# Fitting a nanobody to a LytTR-type domain

A phenylalanine stands out on a strand of the target, an HTH LytTR-type domain-containing protein from Paenibacillus. Near it lie a tyrosine, an aspartate and a pair of lysines.

Target sequence: MIGTLKYWVNALNASGHIYEVVDRNVVVNVKNVTYVDVITRHAFFCGSGTKPKKCTMSHYLCEEFVKKYPDIPNNMI

Starting nanobody: QVQLVESGGGLVQPGGSLRLSCAASGSISSIEPMGWYRQAPGEQRESVASMDDDGNAYYADSVKGRFTISRDNAKNTVALQMNSLKPEDTAVYYCHALVFSGRRPTNYWGQGTQVTVSS

All structures and binding outcomes here come from computation, and none from experiment. Numbering runs sequentially along each chain, not by an antibody scheme. Every mutation is in the nanobody, and each variant is compared with the working design, the best so far.

## CDR3 beside target Y35

Problem: Nanobody P105 rests against target Y35. What does P105→I do?

Solution: Predicted binding is about the same, so proline stays. Isoleucine reaches target Y35, F44 and P52, but nanobody F100 shifts away from that phenylalanine, perhaps offsetting the gain.

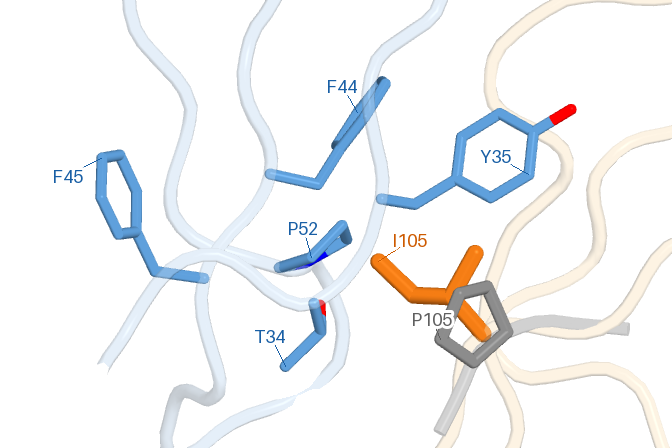
P105→I near target Y35, F44 and P52, with the old side chain gray, the new one orange and target residues blue. Only one of the repeated predictions is pictured each time, with dashes for its possible hydrogen bonds; some don't hold up in repeat predictions, and the text doesn't count them.

Problem: Nanobody N107 leans on target Y35 and hydrogen-bonds to it. How does N107→P fare?

Solution: Computed binding goes up sharply, and this becomes the working design. Proline keeps the contact without the hydrogen bond, while nanobody P33 settles against target D37 and F44. The rigid ring may hold CDR3 in a more suitable shape.

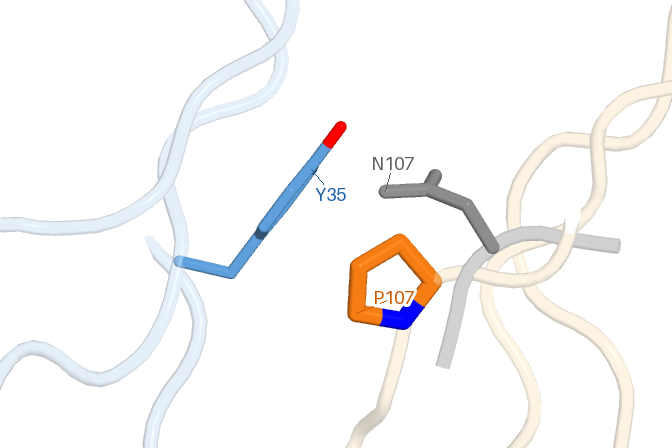
N107→P beside target Y35.

Problem: With P107 in place, nanobody P105 touches target F45 and P52. What does P105→I do now?

Solution: The variant is predicted to bind worse and is dropped. Isoleucine again meets target Y35, F44 and P52, but nanobody P33 and L98 both leave target F44. Its effect apparently depends on its neighbors.

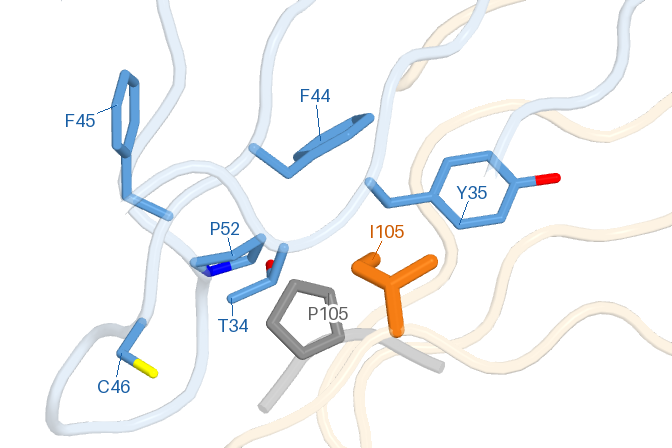
P105→I among target Y35, F44, F45 and P52.

## The target's loop and lysines

Problem: The backbone of nanobody R103 hydrogen-bonds to that of target G47. What follows from R103→Y?

Solution: Predicted binding is weaker, so arginine remains. Tyrosine lies against target G47 and S48 without the backbone bond. A slender, flexible arginine may fit this loop more easily.

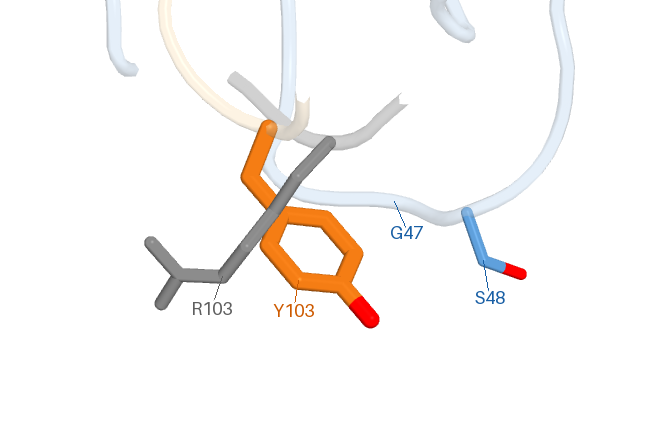
R103→Y beside target G47 and S48.

Problem: Nanobody D53 forms salt bridges with target K51 and K54. Does D53→E change anything?

Solution: Computed binding holds roughly level, and aspartate is kept. Glutamate pairs with the same lysines, whose flexibility probably accommodates its extra length.

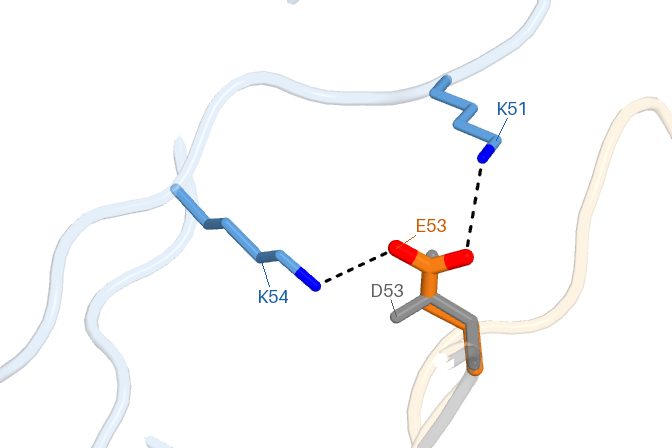
D53→E with target K51 and K54.

## Around target D37

Problem: Nanobody P33 touches target D37, T40 and F44, G102 grazes target G47 to G49, and P105 meets target F45 and P52. What happens with P33→K, G102→S and P105→I together?

Solution: This variant is predicted to bind better, and all three mutations enter the working design. K33 forms a salt bridge with target D37, S102 has no lasting contact, and I105 sits against target Y35 and F44. The charge pair is a plausible contributor, but no mutation can be credited alone.

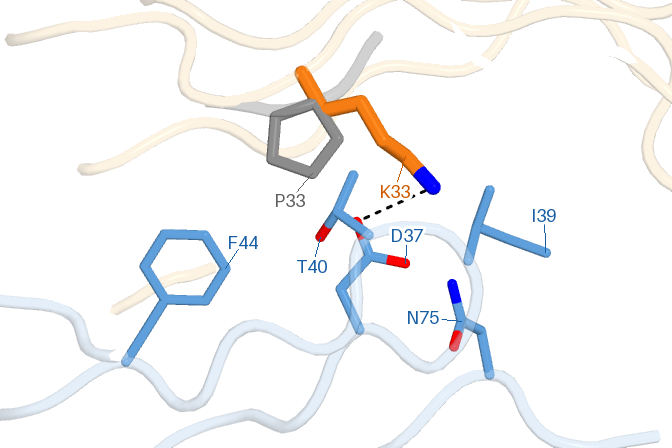
P33→K among target D37, T40 and F44.

Problem: Nanobody K33 touches target T40 and pairs with target D37. How does K33→Y turn out?

Solution: Computed binding drops steeply, and lysine stays. The model cannot place this variant reliably, so its contacts are unknown. Losing the positive charge and adding a bulky ring could both hurt.

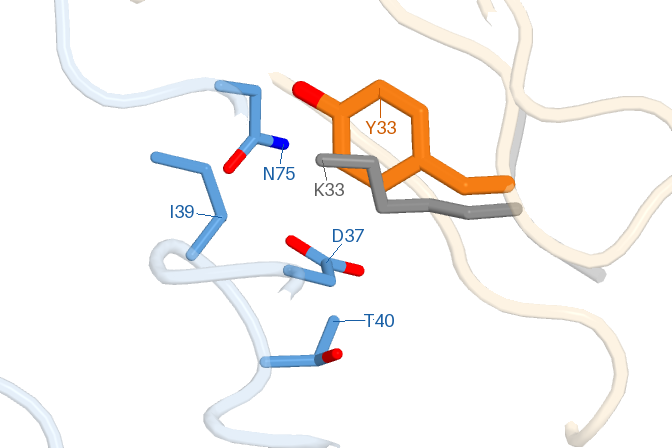
K33→Y near target D37, I39 and T40.

Problem: Nanobody S30 skims target T50 to P52, K33 pairs with target D37, and S50 brushes target I39. What comes of S30→E, K33→Q and S50→N?

Solution: Predicted binding is much weaker, and none is kept. E30 gains a salt bridge with target K51, Q33 only hydrogen-bonds to target D37, and N50 remains marginal. The lost charge pair at position 33 may matter, though the combination prevents assigning blame.

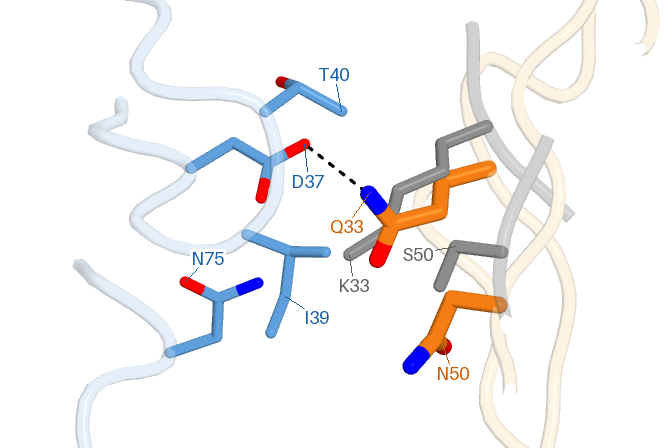
K33→Q and S50→N near target D37, I39 and T40.

## Along target C46 to P52

Problem: Nanobody F100 lies against target G47, T50, K51 and P52. What is the effect of F100→Y?

Solution: Predicted binding is stronger, and Y100 joins the working design. The ring still covers target T50 to P52, and the residue now hydrogen-bonds to the backbone of target G47. Tyrosine probably suits this loop because it adds a polar group without giving up aromatic packing.

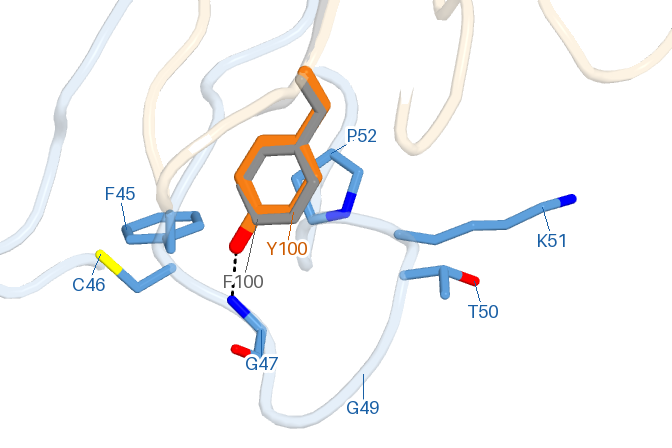
F100→Y beside target G47, T50, K51 and P52.

Problem: Nanobody R103 now touches target C46 and hydrogen-bonds to the backbone of target G47. How does R103→L compare?

Solution: Computed binding goes down, so the mutation is discarded. Leucine touches only target S48. Like tyrosine here, it loses the bond to target G47, suggesting that arginine sits better along the loop.

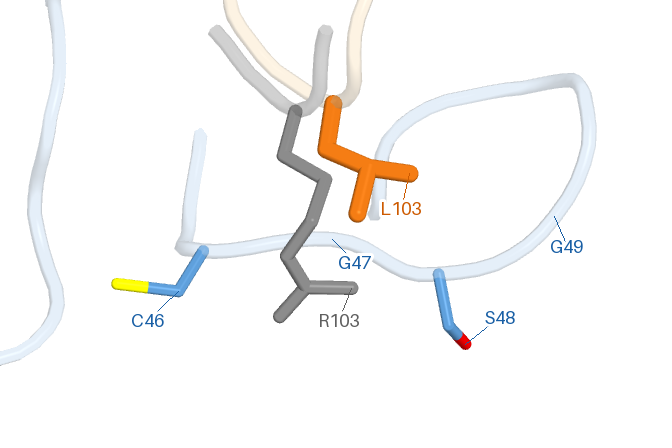
R103→L near target C46, G47 and S48.

Problem: Nanobody S30 hydrogen-bonds to the backbone of target T50. What does S30→K do?

Solution: The variant is predicted to bind far worse, and serine stays. Lysine touches target P52 instead, while nanobody S29 loses target T50 and nanobody E32 loses target P52. A long side chain may disturb how CDR1 sits.

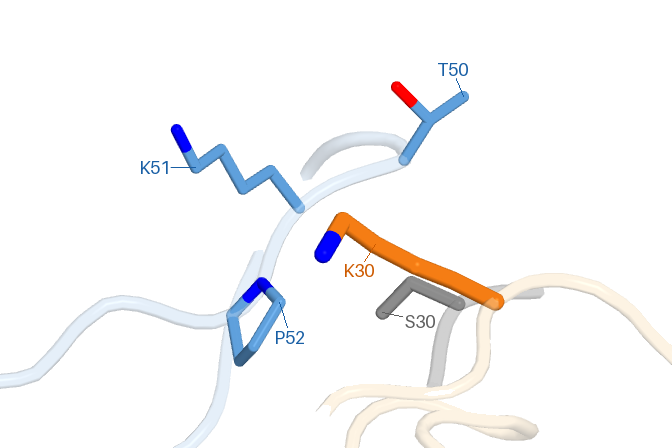
S30→K beside target T50, K51 and P52.

Problem: Starting from the same serine and its bond to target T50, what about S30→R?

Solution: Again computed binding falls heavily, and the working design stands. Arginine brings positive charge close to target K51, which loses its salt bridge with nanobody D53. Repulsion may contribute, but size could too, since every variant with a long residue here fares badly, including the one carrying glutamate.

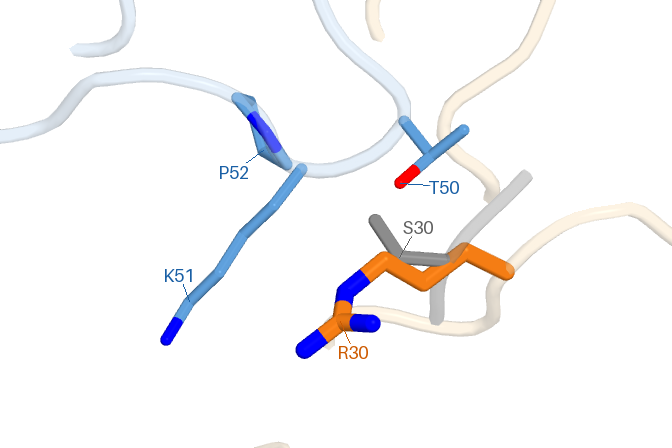
S30→R beside target T50, K51 and P52.

Problem: Nanobody S29 rests on target T50. Does S29→G matter?

Solution: Predicted binding hardly moves, and serine is retained. Glycine makes no steady contact, and nanobody E32 switches from target K54 to K51. The bond from nanobody S30 to target T50 also disappears, so its loss alone probably does not explain the results at position 30.

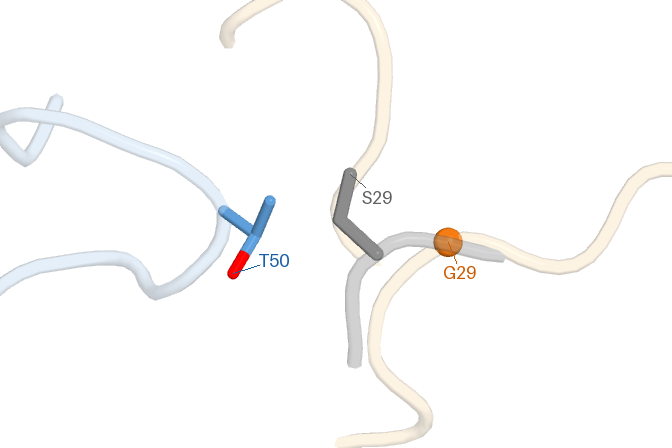
S29→G next to target T50.

## Across the strands and loops

Problem: Nanobody Y100 and R103 hold the target loop around G47, while I105 touches target Y35 and F44. What results from Y100→A, R103→G and I105→Y?

Solution: Predicted binding is far weaker, and all three are rejected. No dependable placement emerges. Stripping two large side chains from the loop is a likely cost, but the effects cannot be separated.

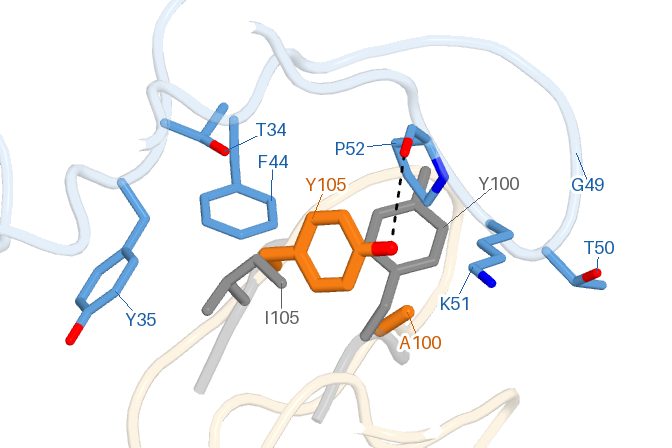
I105→Y and Y100→A near target Y35, F44 and T50 to P52.

Problem: Nanobody D53 currently pairs with target K51. What happens with D53→S?

Solution: Computed binding is essentially unchanged, so D53 stays. Serine hydrogen-bonds to target K54 instead. Charge seems optional here, perhaps because nanobody E32 and D54 supply acids nearby.

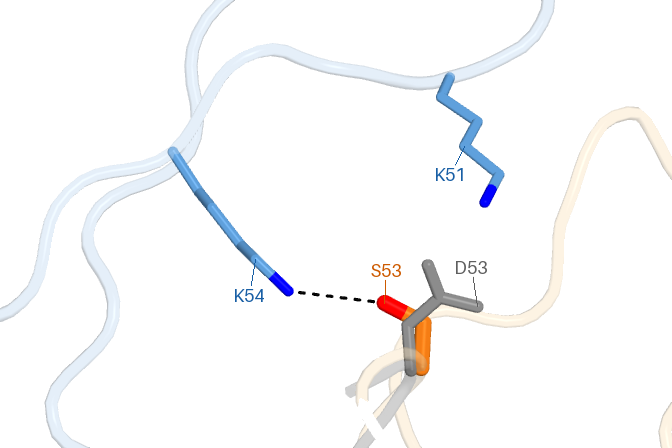
D53→S with target K51 and K54.

Problem: Nanobody E32 touches target F44 and P52 and pairs with target K54. D53 pairs with target K51, and Y100 lines the same loop. How do E32→R, D53→S and Y100→M fare together?

Solution: This combination is predicted to bind much worse and is set aside. Its position on the target is uncertain. Since D53→S is tolerated alone, suspicion falls on the charge reversal at 32, the lost ring at 100, or both.

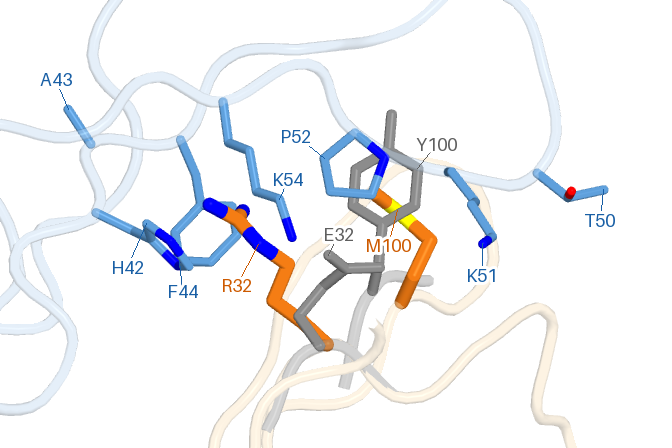
E32→R and Y100→M, laid onto the earlier design's pose, near target F44, K51, P52 and K54.

Problem: Nanobody Y58 touches target I39 and T40, L98 touches target Y35 and D37, and Y100 covers target T50 to P52. What follows from Y58→I, L98→F and Y100→G?

Solution: Computed binding goes down a long way, leaving the working design unchanged. The model finds no trustworthy arrangement. Removing the ring at 100 may again contribute, but the other mutations could as well.

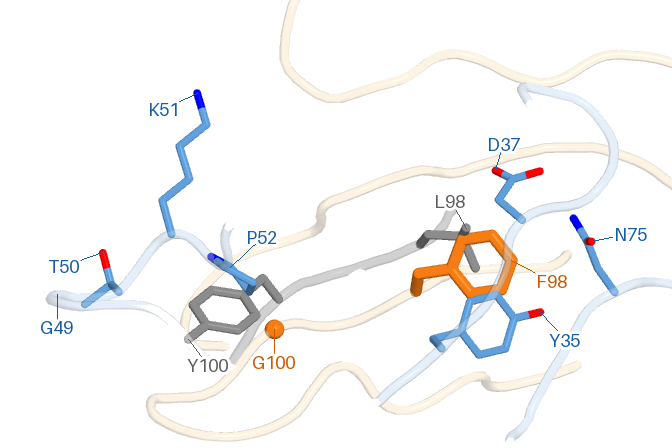
Y100→G and L98→F near target Y35, D37 and T50 to P52.

## What this target wants from a binder

The best design carries P33→K, F100→Y, G102→S, P105→I and N107→P. It is predicted to bind far better than the starting nanobody, with a confidently modelled interface.

Final nanobody: QVQLVESGGGLVQPGGSLRLSCAASGSISSIEKMGWYRQAPGEQRESVASMDDDGNAYYADSVKGRFTISRDNAKNTVALQMNSLKPEDTAVYYCHALVYSSRRITPYWGQGTQVTVSS

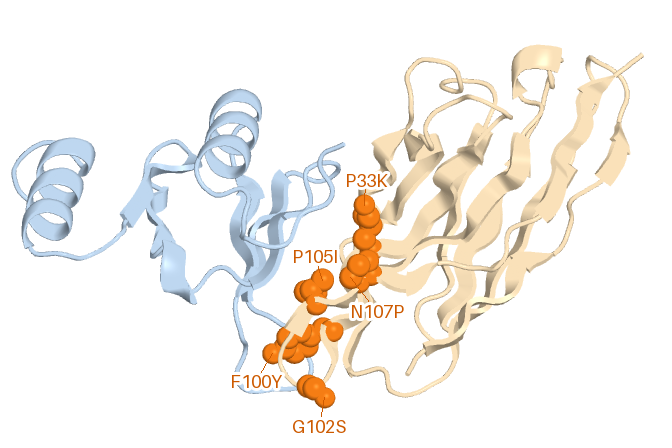
The whole final complex, with the target pale blue, the nanobody pale orange and side chains that differ from the start as orange spheres.

The predictions favor proline at nanobody position 107, probably for loop shape, and lysine at 33 opposite target D37. Along the target loop, they favor tyrosine at 100, arginine at 103 and a small serine at 30.

Nanobody L98 and I105 provide nonpolar contact around target Y35, although isoleucine shows no benefit on its own. Nanobody E32 and D54 pair with target K54, while nanobody D52 meets target H42 and nanobody Y58 meets target I39 and T40. None of those last four is tested singly. Nanobody positions 29 and 53 tolerate the single mutations tried.

The predictions argue against long, positive side chains at nanobody position 30, tyrosine at 33, and leucine or tyrosine at 103. Removing the aromatic ring at 100 also looks risky, though that evidence comes only from combined mutations.